# Tuning an antibody Fv against a DUF503 protein

The surface this antibody covers is a patch of helices and neighboring loops, with charged side chains flanking exposed hydrophobic ones. It belongs to a DUF503 domain-containing protein from a Poribacteria bacterium.

Target sequence: MRIGICTLYLTISDSQSLKEKRQVLKSLKDQIRNKFNVSIAEVEGQNHRRQAKLGIACIDNDTQNANRVLSKVVSFVEQFRLAEMVNYEIEII

Starting Fv: VH: EVQLVESGGGLVQPGGSLRLSCATSGFTFGKYWLSWVRQAPGKGLVWIGEVDRSGSLINYTPSLKDQFTISRDNAKNTLYLQMNSLRAEDTAVYYCTRVVLMIDGAIIFYIDYWGQGTLVTVSS VL: DIQMTQSPSSLSASVGDRVTITCRASQDIGKNLNWYQQKPGKAPKLLIYYTDSLESGVPSRFSGSGSGTDFTFTISSLQPEDIATYYCQQTNFKSSTFGQGTKLEIK

The two are predicted to dock like this:
Amino acid sequence: MRIGICTLYLTISDSQSLKEKRQVLKSLKDQIRNKFNVSIAEVEGQNHRRQAKLGIACIDNDTQNANRVLSKVVSFVEQFRLAEMVNYEIEII
Amino acid sequence: EVQLVESGGGLVQPGGSLRLSCATSGFTFGKYWLSWVRQAPGKGLVWIGEVDRSGSLINYTPSLKDQFTISRDNAKNTLYLQMNSLRAEDTAVYYCTRVVLMIDGAIIFYIDYWGQGTLVTVSS
Amino acid sequence: DIQMTQSPSSLSASVGDRVTITCRASQDIGKNLNWYQQKPGKAPKLLIYYTDSLESGVPSRFSGSGSGTDFTFTISSLQPEDIATYYCQQTNFKSSTFGQGTKLEIK
Repeated sequence: MRIGICTLYLTISDSQSLKEKRQVLKSLKDQIRNKFNVSIAEVEGQNHRRQAKLGIACIDNDTQNANRVLSKVVSFVEQFRLAEMVNYEIEII
Repeated sequence: EVQLVESGGGLVQPGGSLRLSCATSGFTFGKYWLSWVRQAPGKGLVWIGEVDRSGSLINYTPSLKDQFTISRDNAKNTLYLQMNSLRAEDTAVYYCTRVVLMIDGAIIFYIDYWGQGTLVTVSS
Repeated sequence: DIQMTQSPSSLSASVGDRVTITCRASQDIGKNLNWYQQKPGKAPKLLIYYTDSLESGVPSRFSGSGSGTDFTFTISSLQPEDIATYYCQQTNFKSSTFGQGTKLEIK
């Protein structure tokens, strides 16, 4: 059993309020949950106006499969129109 | 009355550069995203890119991002397109557009106003 | 990159006919699809946004439907002033894309 962990570091530059940022992040999280078999949560920056840190986890039998799923999530987030991905980290344990 | 007026088009030689301007009026400029769209004579619409309300987030069609630079000046209510290394295939009418962003359960983008366009001709 | 393919490329119809134009996305775009009308020599004009929402002032004979990858634009009863080229646009990704257009003519 392998656990894939992905950490996303995001900026929501167009956001003009904390409420607006939360709406954008809710949409992003919902879309990720709908497209991928992963668990996702905001882990830091909940009160930061423009920054967010998202944690994503998946379980798979195979390190390559876990990495493939998380890499697809990263690619999806890179194309998300209202956010800039400053950095990401993937770890398989 | 919402107005978007493009200027700066004209004849330019291959390899040249040109800067287009879009003067706007009749709306609160800083509350809207803006974009550039082009159309070669007798051809379809090609999306170039867009800029967010503050000017900090800019998205481009990937094949054009090294050639074109979009910026906005919220103090002057003006959108700009800097075009470099121009070639014959860049000959087109260039449209300035106003983009609506709505976040209401979904993230919705659409162009609600178009300028009349400015013609850029790159001599062959 | 997302490709948007319209069908047909051109179309002739009579006044009063029901006209249907389709737009197919190469990837799932949800409902993030808009329709624009461009009359000869003029800038495009928004008709429908978010698949099926009519822009203010657009006649009710225009409608849209679909989701995912397959979308339909319909004129319920063609009028002479509807002669134009019609474009779909996806807005789901950072790089937006137009379809190649559908030229509509009167028989």

All structures here are computed, and each verdict comes from a predicted interface rather than a measured affinity. Binder residues carry HC (heavy chain) or LC (light chain), and unprefixed residues are the target's. Numbering is sequential along each chain, not by an antibody scheme. Each round modifies the incumbent, the best design so far.

## Round 1: HC N59D + LC F93Y

HC N59 in CDR-H2 only grazes R81, while LC F93 in CDR-L3 brushes Q79 and R81. The pair is predicted to be harmless, without displacing the starting design.

LC Y93 rests against F76 and Q79, and HC D59 has no lasting contact. HC R53 loses its salt bridge to E20 and a hydrogen bond to D14, so gains and losses may cancel.

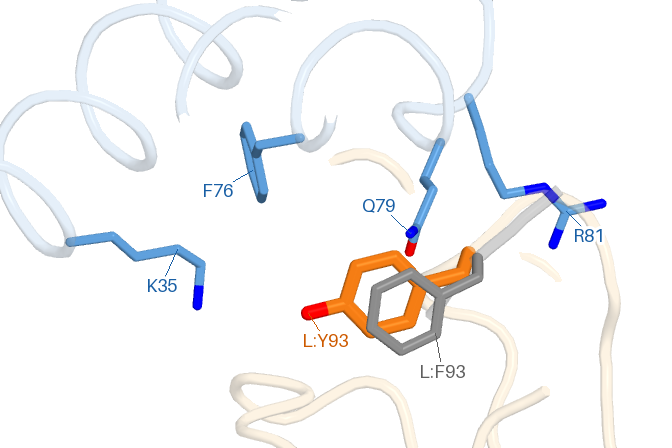
LC F93Y beside K35, F76, Q79 and R81, with the old side chain gray, the new one orange and target residues blue. In every panel, a dashed line is a polar contact in that particular model; the discussion ignores those that don't recur across predictions.

## Round 2: LC S96I

LC S96 in CDR-L3 scarcely reaches R81. Isoleucine leaves predicted binding about the same, and the incumbent stays. The larger side chain does pack against R81, but that alone seems to add little.

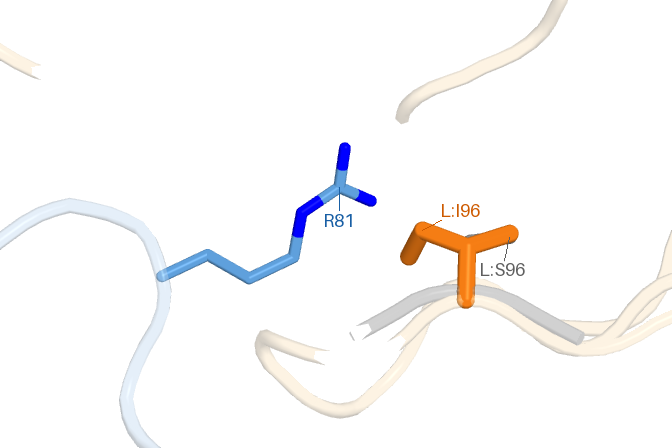
LC S96I next to R81.

## Round 3: HC S56N

HC S56 in CDR-H2 skims S13. The change is computed to be neutral and is not kept. Asparagine meets S13 just as lightly, probably because the position is peripheral.

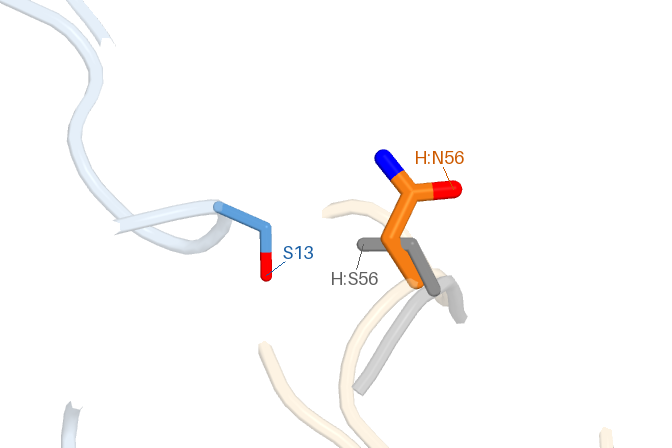
HC S56N near S13.

## Round 4: HC I103V + LC K94Y

HC I103 in CDR-H3 lies against Q23. LC K94 in CDR-L3 runs along Q79, F80 and R81, hydrogen bonding to the backbone of E78, Q79 and A83. Together the changes are predicted to impair binding and are dropped.

HC V103 still meets Q23, but LC Y94 retains only the Q79 contacts. Losing lysine is the likelier cause, since its flexible, amine-tipped chain suits backbone carbonyls.

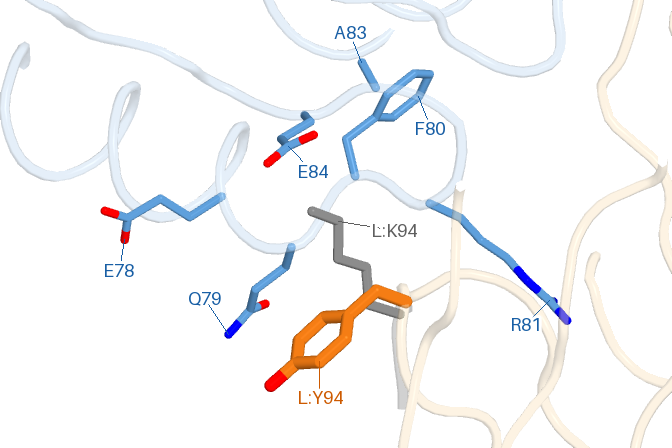
LC K94Y with E78, Q79, F80, R81, A83 and E84.

## Round 5: HC L57N + HC I103E

Polar residues replace HC L57, which leans on E84 from CDR-H2, and HC I103, which leans on Q23. The result is computed to be unfavorable, so the incumbent holds.

HC N57 merely brushes S13 and R81, and HC E103 hardly touches E20, Q23 and V24. Lost packing is a plausible cause, perhaps compounded by placing an acid near E20.

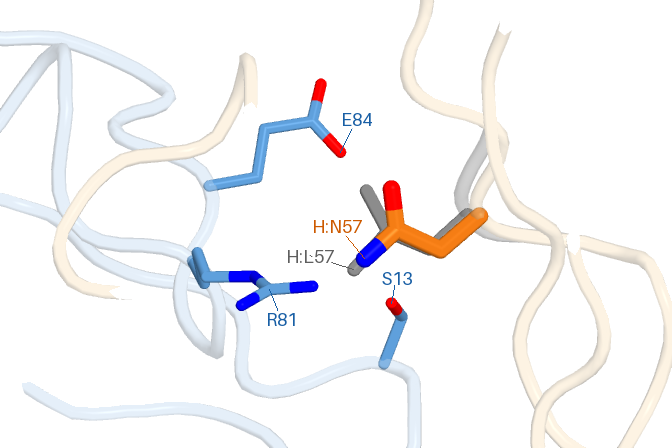
HC L57N with S13, R81 and E84.

## Round 6: HC S56V + LC F93L

Both old residues make glancing contacts, HC S56 with S13 and LC F93 with Q79 and R81. No real shift in binding is predicted, and neither change is adopted. HC V56 now packs against S13 while LC L93 stays loose, suggesting that both positions are tolerant.

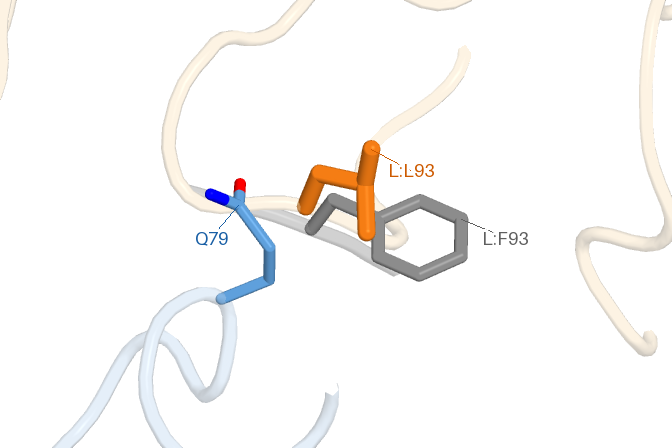
LC F93L beside Q79.

## Round 7: HC L57K + LC K94E

This puts a positive charge where HC L57 meets E84 and reverses the charge of LC K94, which bonds to the target's backbone. The pair is predicted to destabilize the complex and is discarded.

HC K57 forms no salt bridge with E84. LC E94 touches Q79 and R81 but loses the hydrogen bonds. A carboxylate cannot donate to carbonyls, which may explain part of the decline.

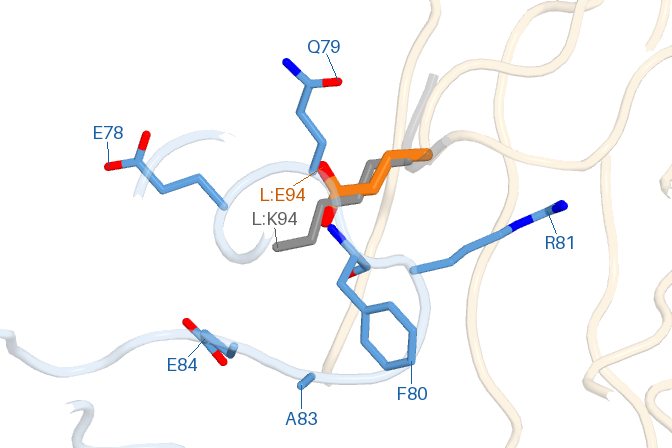
LC K94E with E78, Q79, F80, R81, A83 and E84.

## Round 8: HC F109M + LC N92F

HC F109 in CDR-H3 covers R81 and L82, whereas LC N92 in CDR-L3 has no stable partner on the target. The changes are predicted to improve binding, and both enter the incumbent.

LC F92 reaches Q31 and F76, while HC M109 keeps only R81. HC N59 gains a hydrogen bond to the R81 backbone, and LC K94 releases F80 and A83. The new aromatic packing plausibly helps, though neither change is tested alone.

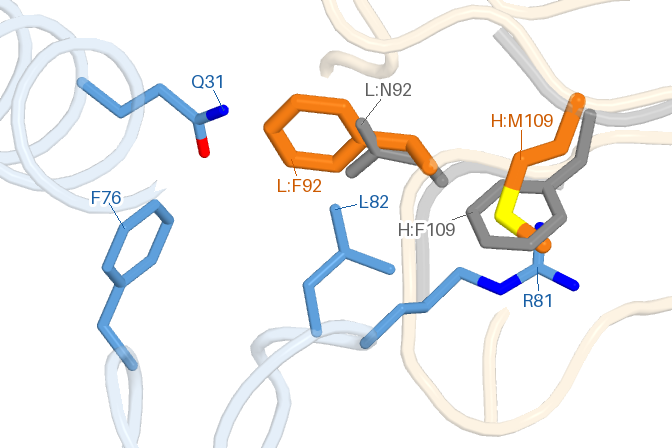
HC F109M + LC N92F with Q31, F76, R81 and L82.

## Round 9: HC L57M

In the incumbent, HC L57 contacts L82 and E84. Methionine is predicted to be harmless but no better, so leucine stays. HC M57 adds A83 to those contacts, a gain possibly offset by losing the HC N59 hydrogen bond to R81.

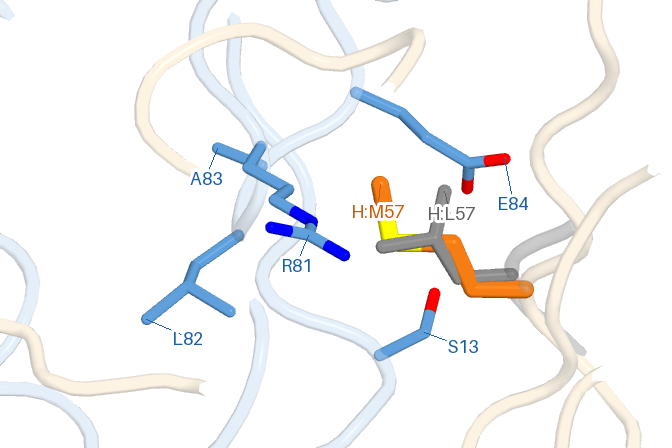
HC L57M with S13, R81, L82, A83 and E84.

## Round 10: HC I103L

HC I103 now touches Q23 and L82. Its isomer leucine is computed to be favorable and is carried forward.

HC L103 lies along E20, Q23 and V24, and its backbone hydrogen bonds to Q23. Moving the branch point away from the main chain probably lets the loop fit this helix more closely.

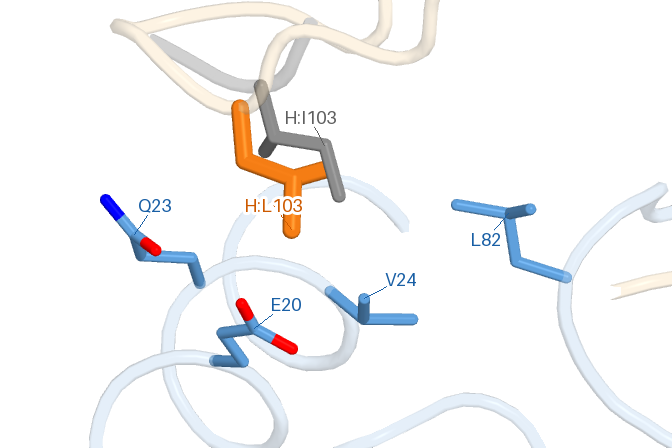
HC I103L with E20, Q23, V24 and L82.

## Round 11: HC M109W

Tryptophan replaces HC M109, which sits against R81. The change is predicted to be harmful, and methionine remains.

HC W109 reaches L82 as well as R81, but LC T91 stops packing against R81. The bulky ring may disturb the fit around that arginine.

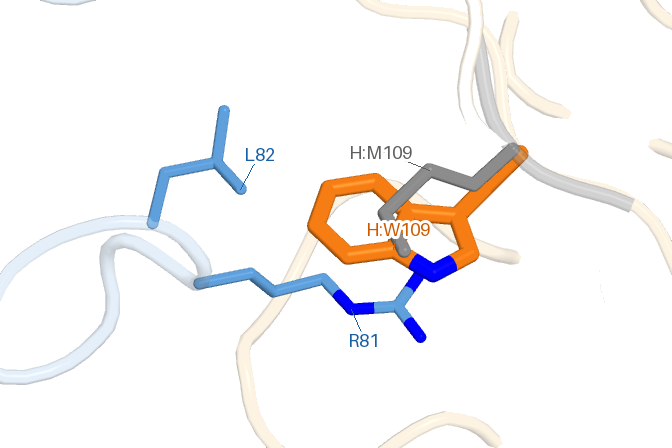
HC M109W beside R81 and L82.

## Round 12: HC D52N + LC S96L

HC D52 in CDR-H2 touches D14 despite their like charges, and LC S96 grazes R81. The pair is predicted to destabilize the complex severely and is rejected.

HC N52 still meets D14 and LC L96 presses on R81, but R81 loses its HC N59 hydrogen bond and LC T91 packing. Leucine may crowd the site. Isoleucine is tolerated there, however, so side-chain shape or the lost aspartate could be responsible.

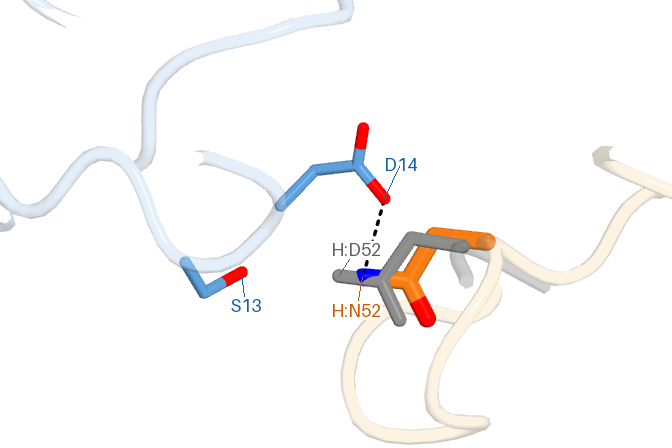
HC D52N near S13 and D14.

## Round 13: LC G30E + LC T91V

LC G30 in CDR-L1 has no persistent target contact. LC T91 in CDR-L3 packs against R81 and hydrogen bonds to it through its own backbone. Predicted to stabilize the complex, this pair joins the incumbent.

LC V91 preserves those interactions, and LC E30 lightly touches Q31, N34 and K35. Attraction to K35 may contribute, but the contacts do not clearly explain the gain.

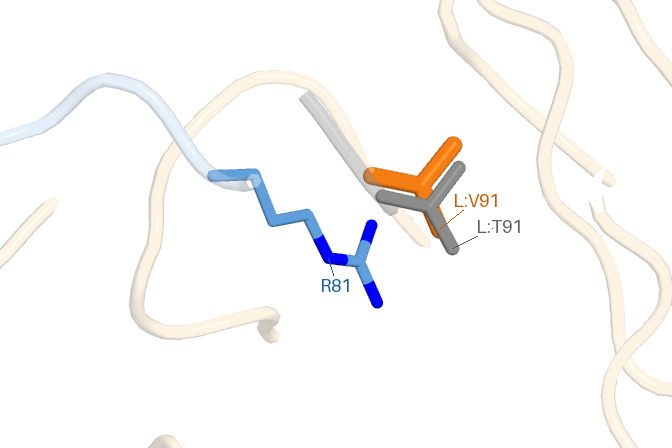
LC T91V next to R81.

## Round 14: LC F92I

The ring of LC F92 spans Q31, K35 and F76. Isoleucine is computed to be strongly unfavorable, so phenylalanine stays.

LC I92 leaves that patch and only skims R81, and the HC N59 hydrogen bond disappears. Hydrophobicity alone appears insufficient here without the ring's reach and flat face.

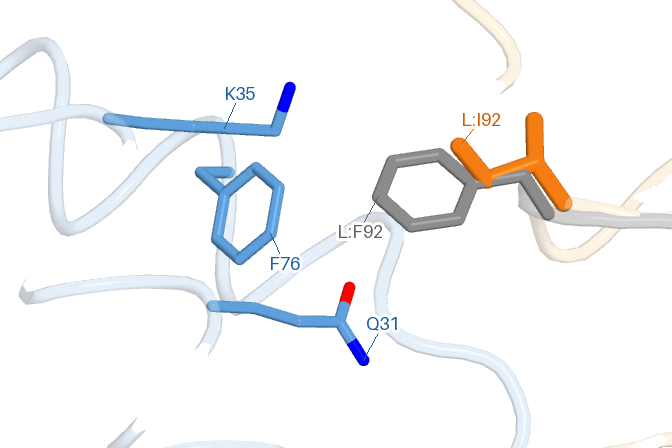
LC F92I with Q31, K35 and F76.

## Round 15: HC L101Y + LC S96P

HC L101 in CDR-H3 rests on L82, and LC S96 sits at the edge of R81. These changes are predicted to impair binding, leaving the incumbent in place.

HC Y101 keeps L82 and LC P96 meets R81, but HC L103 loses its hydrogen bond to Q23 and LC V91 its packing on R81. Either tyrosine's bulk or proline's rigidity could be shifting the loops.

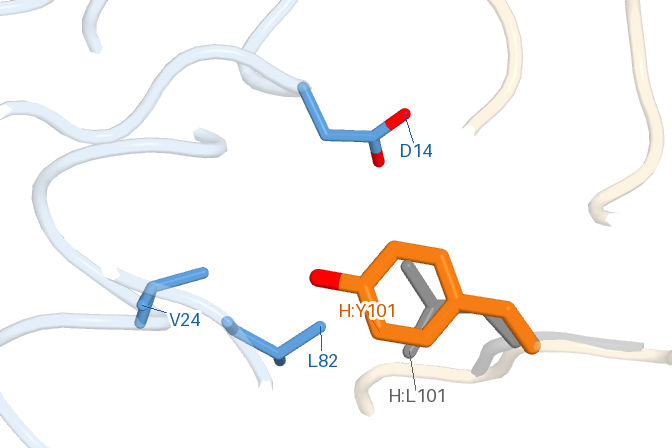
HC L101Y with D14, V24 and L82.

## Round 16: HC I107L + LC F93Y

HC I107 in CDR-H3 nestles against S27, F80 and L82, while LC F93 brushes Q79 and R81. The combination is predicted to be harmful and is not kept.

HC L107 has the same partners and LC Y93 remains loose, so the contacts offer no clear explanation. Since LC F93Y is tolerated in the round 1 pair, suspicion falls tentatively on leucine's shape.

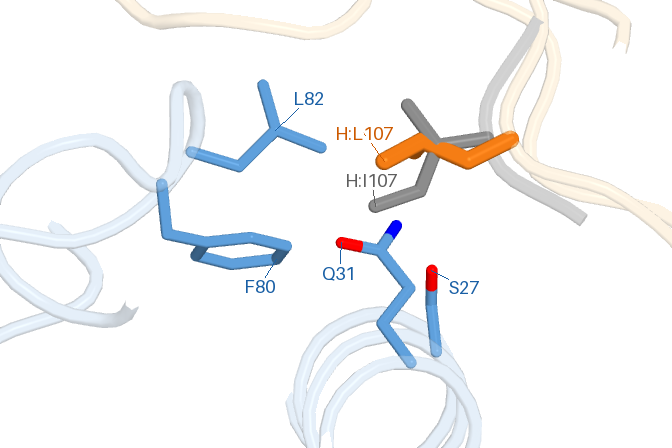
HC I107L with S27, Q31, F80 and L82.

## The resulting design and what the target wants

The best design carries HC I103L + HC F109M + LC G30E + LC T91V + LC N92F. It is computed to be far more favorable than the start, with a confidently modelled interface that includes a salt bridge from LC D28 to K35.

Final Fv: VH: EVQLVESGGGLVQPGGSLRLSCATSGFTFGKYWLSWVRQAPGKGLVWIGEVDRSGSLINYTPSLKDQFTISRDNAKNTLYLQMNSLRAEDTAVYYCTRVVLMLDGAIIMYIDYWGQGTLVTVSS VL: DIQMTQSPSSLSASVGDRVTITCRASQDIEKNLNWYQQKPGKAPKLLIYYTDSLESGVPSRFSGSGSGTDFTFTISSLQPEDIATYYCQQVFFKSSTFGQGTKLEIK

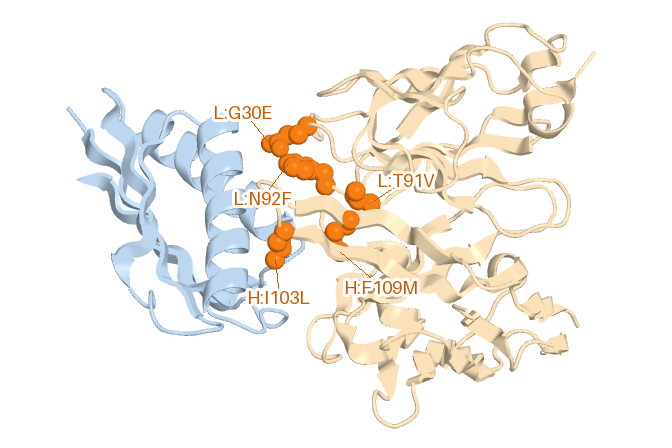
The whole final complex, with the target pale blue, the binder pale orange and side chains that differ from the start as orange spheres.

The predictions favor a snug fit around R81 and L82. R81 takes a salt bridge from HC E50, hydrogen bonds from HC N59 and the LC V91 backbone, and packing from LC V91 and HC M109. Hydrophobic HC W33, HC L57, HC L101 and HC I107 surround L82. Nearby, positively charged HC R53 pairs with D14 and E20, although it is never varied.

The clearest predicted preferences are an aromatic ring at LC 92, facing Q31, K35 and F76, and leucine at HC 103, along the Q23 helix. Paired changes also support lysine at LC 94 for backbone hydrogen bonds and a nonpolar residue at HC 57. HC 56 and LC 93 look permissive.

The predictions argue against tryptophan at HC 109 and isoleucine at LC 92. With less certainty, they disfavor leucine or proline at LC 96, along with HC D52N, HC L101Y and HC I107L. They generally do not reward extra bulk near R81 when it costs the contacts already there.